# Shaping an antibody against a glutaredoxin domain

The target is a glutaredoxin domain-containing protein from Actinomycetota: MSEIVLYGADWCGDCRRAKAWLREHEVPFTDVDVEHDDAARDKAIEIAGGRKNIPVIVLPDGAVLVEPTTTQLAQAIKR

The starting binder is an antibody Fv: VH: EVQLQQSGAELVKPGASVKLSCTASGFTITSQEIHWVKQRPEQGLEWIGRIKASAGSTKYDPKFQGKATITADTSSNTAYLQLSSLTSEDTAVYYCARFSQEAYWGQGTTLTVSS VL: DIVLTQSQKFMSTSVGDRVSVTCKASQNVNSFLAWYQQKPGQSPKALIYSASSRHSGVPDRFTGSGSGTDFTLTISNVQSEDLAEYFCQQDESTYLTFGGGTKLEIK

In silico complex, binder last:
């Protein structure tokens, strides 16, 4: 059972909101900084099918969310 | 030194379009969100939208959908705000900004729409 | 839309006083609340982020407090250069909104 992985950056408002939602709901996740780690950034793009959009959120079942709204994130986790 | 340098004042006629610019120095716009904000004297600050220049991803306040178009040119480190079908209600000062814990505002661009 | 209400449009004070500018959000914004200062004829300048964290270079006399829906910017030992309009802003939503502003005058 893998943990949620979030690829993001501190400047990204959608990343901050997604992390805040996960923390508020006590959902554990790994926070991967793509701003200062080129390998992490390249991995996030690969996972997102070539898109540079962030956040890229990988769910335990392998589902990938790219730049989701808080509502989309909540629905994907609670389903 | 972080700066957001905006283009100069514009005087335009109703029905025209205008494109305002915002050039960053001291950081690259691909590492930030660039926001646009409208200010009118008795109506305060209105958020127009933002761009993540890294992907070209935009979001707009619904009130500006169809009015405003935000773009970026990463090679010139510049964000743009285009306003279409101008009316007197578009007369305002327009700011570009980056937010978060190192927030900076441009100096503003005055747009006057007058016949 | 998350509406931010600054109930006092104008406030008057004297040098050395303590003044509090309030901001009420129409729904929970957690701590995603910022404060900006705009002096006459200038662009806004950042004061507070994350409800209570001071931006670099902002004097200690500026203090942000609150969470959820009720927020306060407190200015202790008011100085003449604090003559400005003060705005709150939320980014709990992807659609950012600002408070209506509070103009602080020095008697």
């Amino acid at each position: 059972m893998s943990e949620i992985v979030l690829y993001g950056a501190d400047w990204c408002g959608d990343c901050r909101r997604a992390k805040a939602w996960l923390r508020e709901h006590e959902v554990p996740f790994t926070d991967v900084d793509v701003e200062h780690d080129d390998a992490a950034r390249d991995k996030a793009i690969e996972i997102a099918g070539g898109r540079k959009n962030i956040p890229v959120i990988v769910l335990p079942d392998g589902a990938v969310l790219v730049e989701p709204t808080t509502t989309q994130l909540a629905q994907a986790i609670k389903r | 030194e972080v700066q957001l340098q905006q283009s100069g004042a514009e005087l335009v006629k109703p029905g025209a379009s205008v494109k305002l610019s915002c050039t960053a120095s001291g950081f690259t716009i691909t590492s930030q969100e660039i926001h646009w904000v409208k200010q009118r004297p008795e109506q305060g600050l209105e958020w127009i939208g933002r761009i993540k220049a890294s992907a070209g991803s935009t979001k707009y306040d619904p009130k500006f959908q169809g009015k405003a178009t935000i773009t970026a040119d990463t090679s010139s480190n510049t964000a743009y705000l285009q306003l279409s079908s101008l009316t007197s209600e578009d007369t305002a000062v327009y700011y570009c900004a980056r937010f978060s814990q190192e927030a900076y505002w441009g100096q503003g661009t005055t747009l006057t729409v007058s016949s | 839309d998350i509406v931010l209400t600054q109930s006092q449009k104008f406030m008057s004070t004297s040098v050395g006083d303590r003044v509090s500018v309030t901001c009420k959000a129409s729904q929970n914004v957690n701590s995603f609340l910022a404060w900006y200062q705009q002096k006459p004829g200038q662009s806004p300048k950042a004061l507070i982020y994350s409800a209570s964290s001071r931006h670099s270079g902002v004097p200690d006399r500026f203090t942000g407090s609150g969470s959820g829906t009720d927020f306060t910017l407190t200015i202790s030992n008011v100085q003449s250069e604090d003559l400005a309009e003060y705005f709150c802003q939320q980014d709990e939503s992807t659609y950012l909104t600002f408070g209506g502003g509070t103009k602080l005058e020095i008697k």

The site spans target loops carrying W11, C12, K52, N53, I54 and E67, and a helix carrying G13, D14, R16, R17 and A20. The heavy chain faces the loops and the start of the helix, while the light chain lies farther along it. Numbering runs sequentially along each chain, without an antibody numbering scheme.

Every structure and binding outcome here is computed, not measured. Each round is compared with the parent, the best design so far.

## Around target D14, W11 and R17

Round 1. Heavy R50, in CDR-H2, forms a salt bridge with target D14. Would heavy R50H hurt binding?

Prediction: Yes, it is expected to hurt, and the parent stays. Histidine keeps no steady target contact. Shorter and mostly uncharged, it is probably a poor partner for the aspartate.

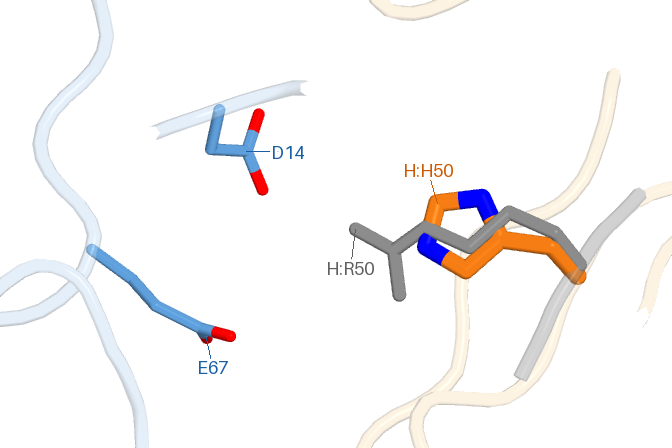
Heavy R50H beside target D14 and E67, with the old side chain gray, the new one orange and target residues blue. In every panel, a dashed line is a polar contact in that particular model; the description keeps to bonds found in a majority of the models.

Round 2. Light T94, in CDR-L3, grazes target D14 and R17. Should light T94F be prioritized for making?

Prediction: No, modelled binding falls, so it is dropped. The phenylalanine finds no lasting partner. Elsewhere, heavy K59 pairs with target D14 but nears the like-charged R17, and heavy S100 hydrogen-bonds to target R16. A bulky ring may unsettle this polar patch.

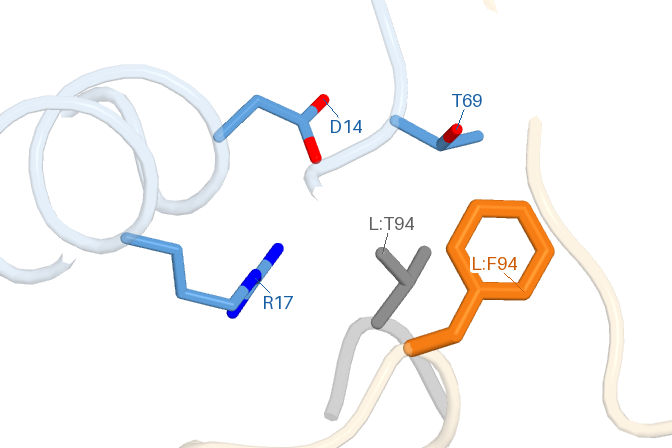
Light T94F with target D14, R17 and T69.

Round 3. Heavy Q32, in CDR-H1, only brushes target W11. Is heavy Q32A a gain, a loss or neutral?

Prediction: A computed gain, and this variant becomes the parent. Alanine also only brushes W11, but neighboring heavy S31 gains a hydrogen bond to target E35. The smaller side chain may let the loop settle more favorably.

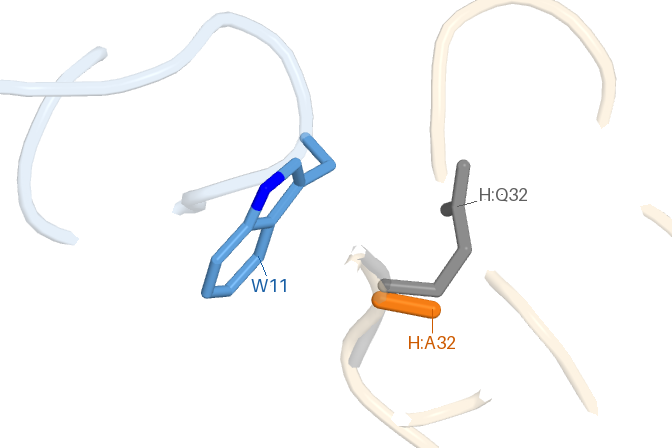
Heavy Q32A beside target W11.

Round 4. Heavy R50 still pairs with target D14. Does heavy R50K make a weaker binder?

Prediction: Yes, weaker in the model, and it is set aside. Lysine keeps the salt bridge but puts its charge near target R17. Charge alone seems insufficient here; arginine's reach and broad hydrogen-bonding tip probably matter too.

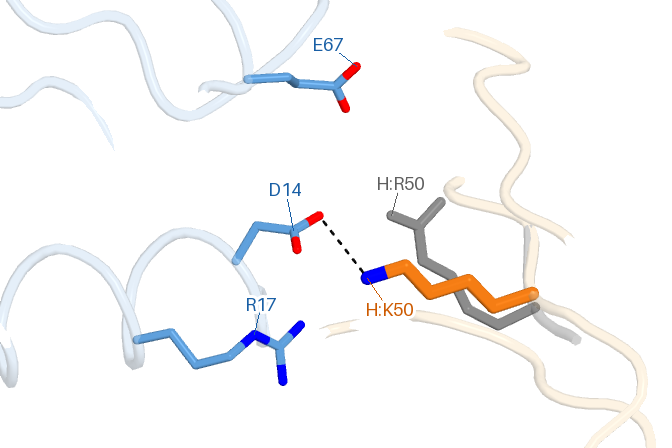
Heavy R50K with target D14, R17 and E67.

Round 5. Light E92, in CDR-L3, makes glancing contact with target R17. Does light E92D gain or lose affinity?

Prediction: Neither; predicted affinity is about the same, and the parent stands. Aspartate meets R17 just as lightly. Neither acid forms a salt bridge, so shortening it probably costs little.

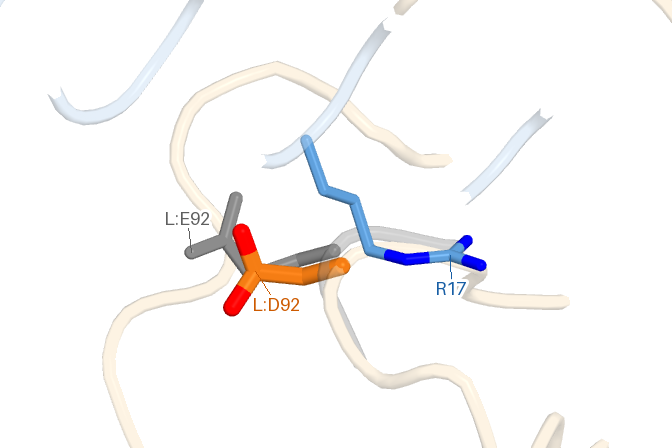
Light E92D beside target R17.

Round 6. Heavy A32 sits at the fringe of target W11. Does heavy A32V strengthen, weaken or preserve binding?

Prediction: It weakens binding, by this estimate, so alanine stays. Valine gets no better hold on W11, and the bond from heavy S31 to target E35 disappears. Both glutamine and valine trail alanine, suggesting that the loop prefers a small residue here.

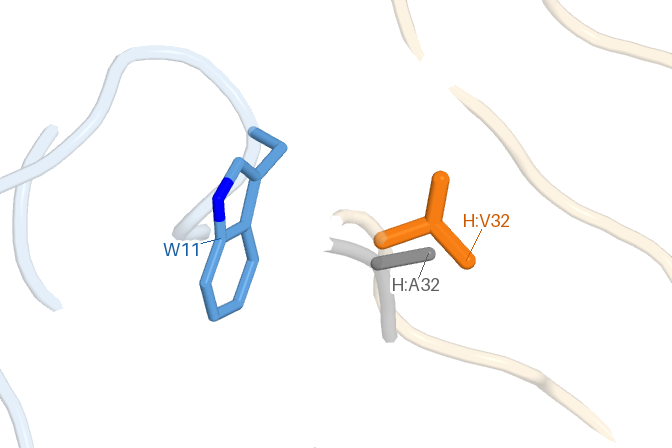
Heavy A32V beside target W11.

## The rim of the interface

Round 7. Heavy S31 hydrogen-bonds to target E35, and heavy A55, in CDR-H2, rests against target K52 and N53. Would heavy S31R with heavy A55L hurt binding?

Prediction: Yes, it is predicted to hurt badly, and both are discarded. The arginine lies against E35 and forms a salt bridge, while leucine keeps alanine's partners. These contacts do not explain the loss. Added bulk may be responsible, but neither replacement can be singled out.

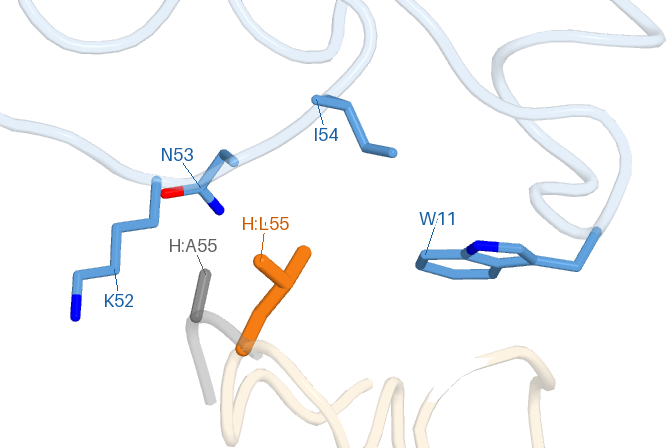
Heavy A55L with target W11, K52, N53 and I54.

Round 8. Heavy S57, in CDR-H2, hydrogen-bonds to target E67. Does heavy S57F deserve priority?

Prediction: No, computed binding falls sharply, so serine stays. The ring gives up the E67 bond and leans on target N53, which heavy A55 no longer contacts. It apparently trades a polar bond for packing that displaces a neighbor.

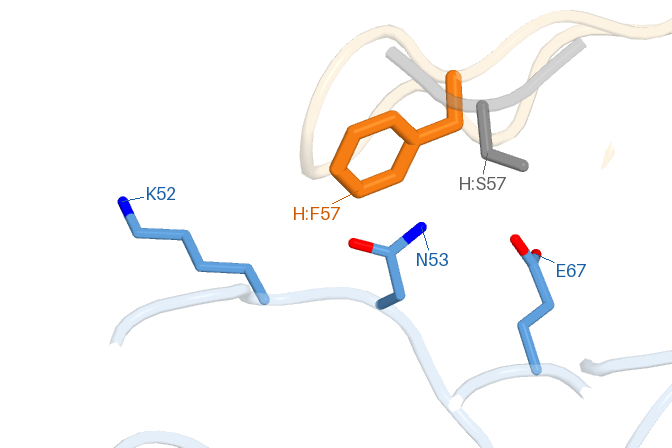
Heavy S57F with target K52, N53 and E67.

Round 9. Light N30, in CDR-L1, just reaches target E24. Would you label light N30H a gain, a loss or neutral?

Prediction: Neutral in the model, leaving the parent in place. Histidine both nestles against E24 and hydrogen-bonds to it. At an edge position, such a bond may merely replace one with water.

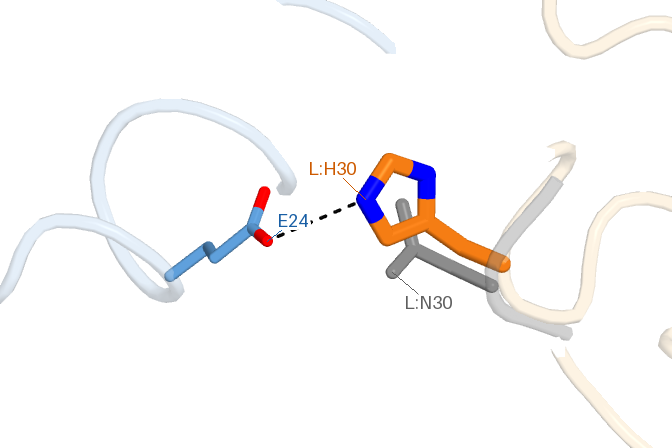
Light N30H beside target E24.

Round 10. Heavy S31 bonds to target E35, and light N30 skims target E24. Do heavy S31G and light N30G together make a weaker binder?

Prediction: Not weaker, just about equivalent by computation, and neither is kept. Heavy G31 only grazes target W11 and E35, light G30 has no steady partner, and light F32 gains contact with target R17. The E35 bond looks dispensable in this combination, so it may not be the whole explanation for the benefit of heavy A32.

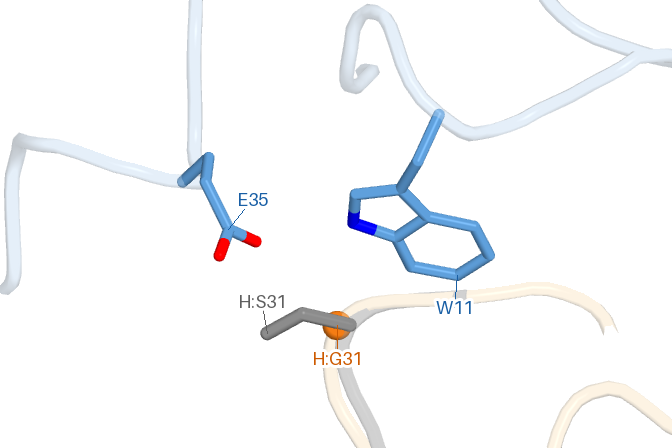
Heavy S31G with target W11 and E35.

Round 11. Heavy S57 offers its hydroxyl to target E67. Does heavy S57Y gain or lose affinity?

Prediction: It is expected to lose a great deal, and is rejected. Tyrosine presses against target N53 and hydrogen-bonds to it, again at the expense of the E67 bond and heavy A55's contact with N53. Both aromatics fare badly, which points to size as a problem that a hydroxyl cannot fix.

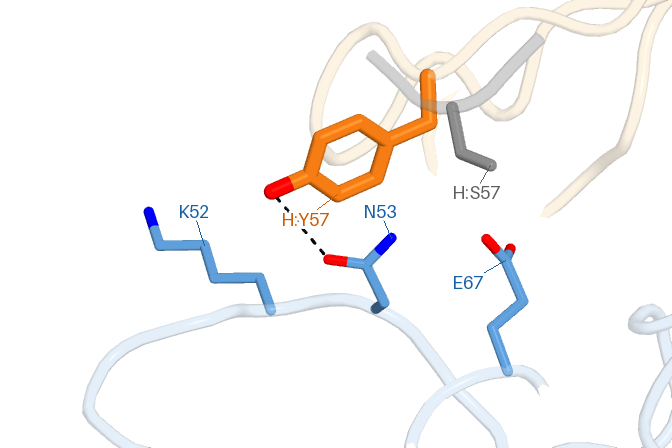
Heavy S57Y with target K52, N53 and E67.

Round 12. Heavy S54, in CDR-H2, lightly touches target W11 and K52, while light E92 grazes target R17. Does heavy S54D with light E92A strengthen, weaken or preserve binding?

Prediction: It strengthens binding, by this estimate, and both replacements enter the new parent. Heavy D54 forms salt bridges with target R41 and K52, while light A92 still only grazes R17. Light N30 gains a hydrogen bond to target E24, and light F32 settles against R17. An acid meeting two basic residues is a plausible cause, though the replacements are not tested separately.

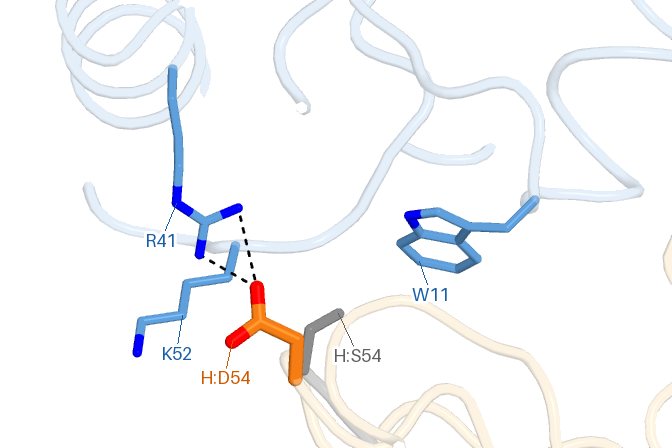
Heavy S54D with target W11, R41 and K52.

## The helix and its neighboring loops

Round 13. Heavy S31 bonds to target E35. Heavy E33 lies against target W11 and C12 and hydrogen-bonds to the G13 backbone, close to the like-charged D14. Would heavy S31N with heavy E33R hurt binding?

Prediction: Yes, severely in the model, so the parent stays. No reliable bound arrangement emerges, leaving no contacts to interpret. Arginine might seem a good match for D14, but it cannot accept a backbone hydrogen bond as glutamate can. Heavy N31 may share the blame.

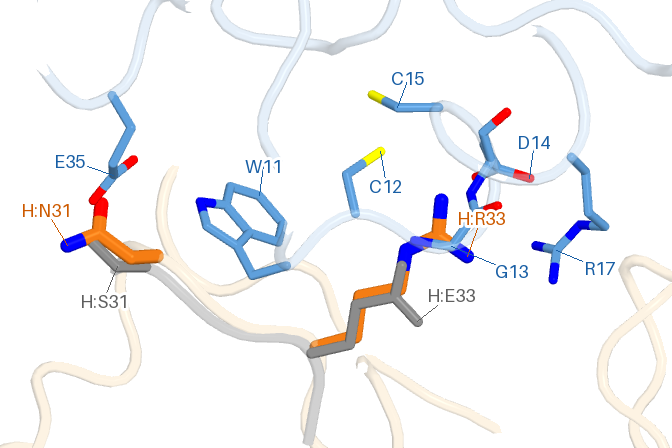
Heavy E33R and S31N laid onto the parent's pose, with target W11, C12, G13, D14 and E35.

Round 14. Heavy S100, in CDR-H3, brushes target R16, and light N30 hydrogen-bonds to target E24. Should heavy S100G with light N30I be prioritized?

Prediction: No particular reason; modelled binding hardly moves, and the parent stands. Glycine has no steady contact, isoleucine only skims E24, and light T94 loses the hydrogen bond it makes to target D14 in the parent. These contacts appear to carry little weight.

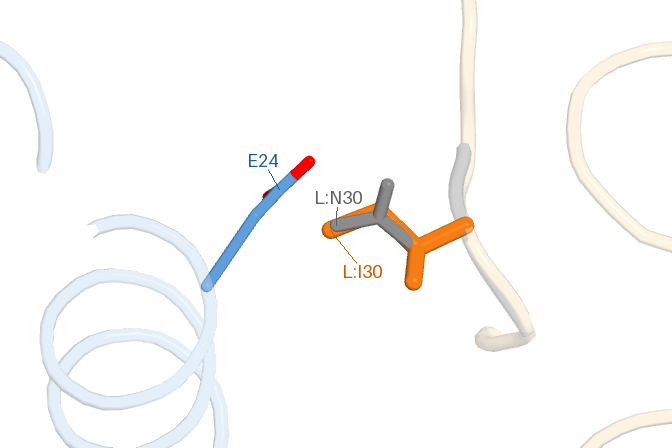
Light N30I beside target E24.

Round 15. Heavy E33 holds target W11, C12 and the G13 backbone, and heavy R50 now pairs with both target D14 and E67. Is heavy E33K with heavy R50I a gain, a loss or neutral?

Prediction: A large computed loss, and both are dropped. The model cannot place this binder with confidence. Removing a backbone hydrogen bond and the arginine's salt bridges together probably strips too much from the core, though each replacement's share is unknown.

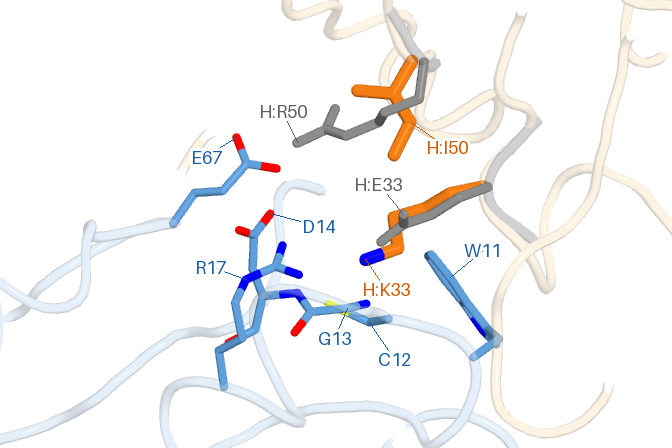
Heavy E33K and R50I laid onto the parent's pose, with target W11, C12, G13, D14, R17 and E67.

Round 16. Heavy F99, in CDR-H3, grazes target R16, and light T94 hydrogen-bonds to target D14. Do heavy F99L and light T94E make a weaker binder?

Prediction: Not weaker, just comparable in the model, and neither is carried forward. Leucine also only grazes R16, while glutamate trades the hydrogen bond for a negative charge near D14. The flexible side chain may soften that repulsion, or the leucine may offset it.

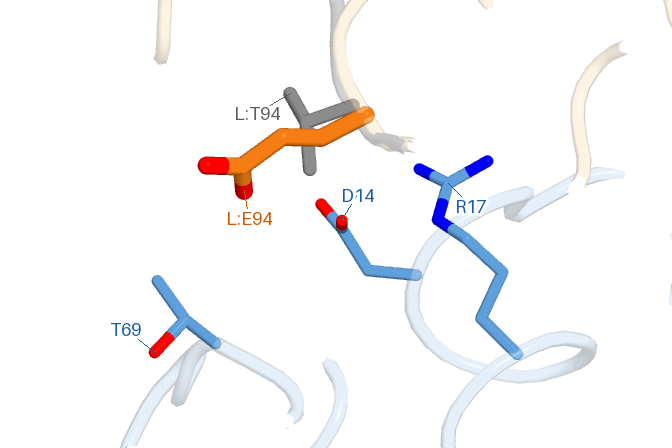
Light T94E with target D14, R17 and T69.

Round 17. Heavy K52, in CDR-H2, lies along target W11, forms salt bridges with D14 and E67, and hydrogen-bonds to the I54 backbone. Heavy S57 also bonds to target E67. Does heavy K52P with heavy S57A gain or lose affinity?

Prediction: It loses much of its predicted affinity, and the parent stays. Proline keeps only the W11 contact, and alanine bonds to E67 through its backbone. Heavy A55 shifts from target K52 toward W11 and the I54 backbone, heavy D54 loses target R41, and heavy R50 nears target R17. Losing the lysine's polar network and reshaping the loop are likely causes, although neither replacement is isolated.

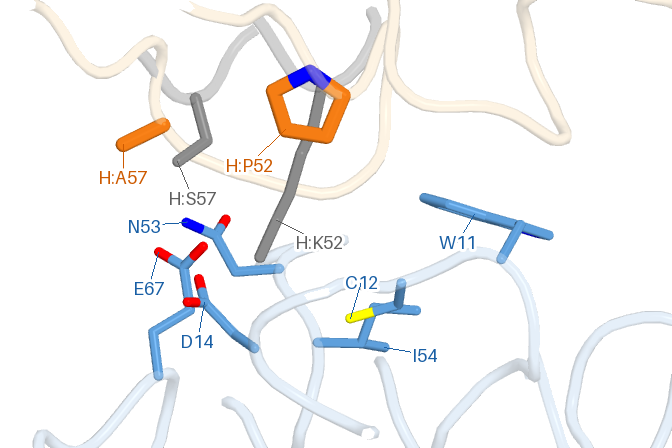
Heavy K52P and S57A with target W11, C12, D14, N53, I54 and E67.

Round 18. Heavy E33 contacts target W11 and C12 and bonds to the G13 backbone, near D14. Does heavy E33M strengthen, weaken or preserve binding?

Prediction: It weakens binding, by this estimate, so glutamate stays. Methionine keeps the W11 and C12 packing and removes the like-charge pairing, but the G13 bond goes, as does light T94's bond to target D14. The backbone bond seems worth more than the repulsion costs, consistent with the poor showing of the variants carrying arginine or lysine here.

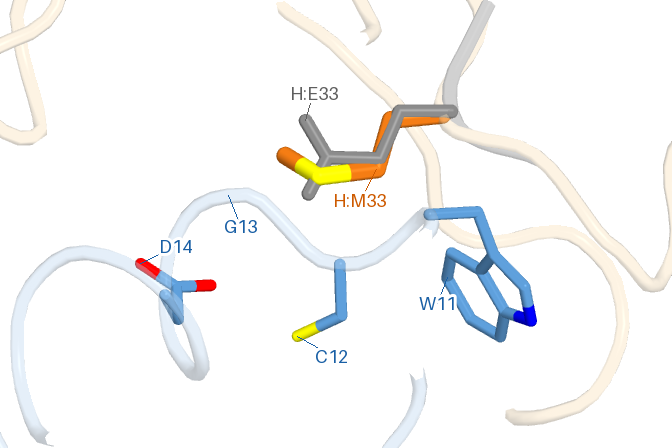
Heavy E33M with target W11, C12, G13 and D14.

## What this target wants

The best design comes from round 12 and carries heavy Q32A, heavy S54D and light E92A. It is predicted to bind better than the start, with a confidently modelled interface.

Its sequence is: VH: EVQLQQSGAELVKPGASVKLSCTASGFTITSAEIHWVKQRPEQGLEWIGRIKADAGSTKYDPKFQGKATITADTSSNTAYLQLSSLTSEDTAVYYCARFSQEAYWGQGTTLTVSS VL: DIVLTQSQKFMSTSVGDRVSVTCKASQNVNSFLAWYQQKPGQSPKALIYSASSRHSGVPDRFTGSGSGTDFTLTISNVQSEDLAEYFCQQDASTYLTFGGGTKLEIK

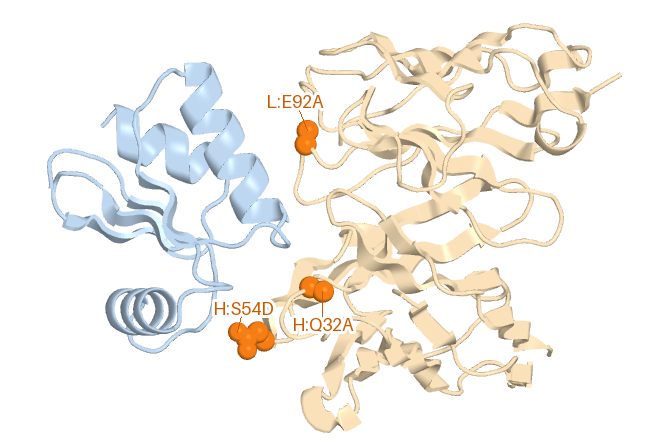
The final complex, with the target pale blue, the binder pale orange and side chains that differ from the start as orange spheres.

The predictions favor a polar core on the heavy chain: glutamate at 33 for the target G13 backbone, arginine at 50 for target D14 and E67, and lysine at 52 for those same acids, W11 and the I54 backbone. Around it they favor alanine at heavy 32, serine at heavy 57 and, on paired evidence, aspartate at heavy 54 facing target R41 and K52. Light F32 and D91 hold the target helix around R16 and R17, but are never varied.

Light 30 and 92 look tolerant, and heavy 99 and 100 each accept a replacement as part of a pair. The predictions argue against aromatics at heavy 57, phenylalanine at light 94, enlarging heavy 31 and 55 together, and giving up the glutamate at heavy 33 to relieve its repulsion. Even lysine for arginine at heavy 50 lowers predicted binding, so the core appears to need the right shape as well as the right charge.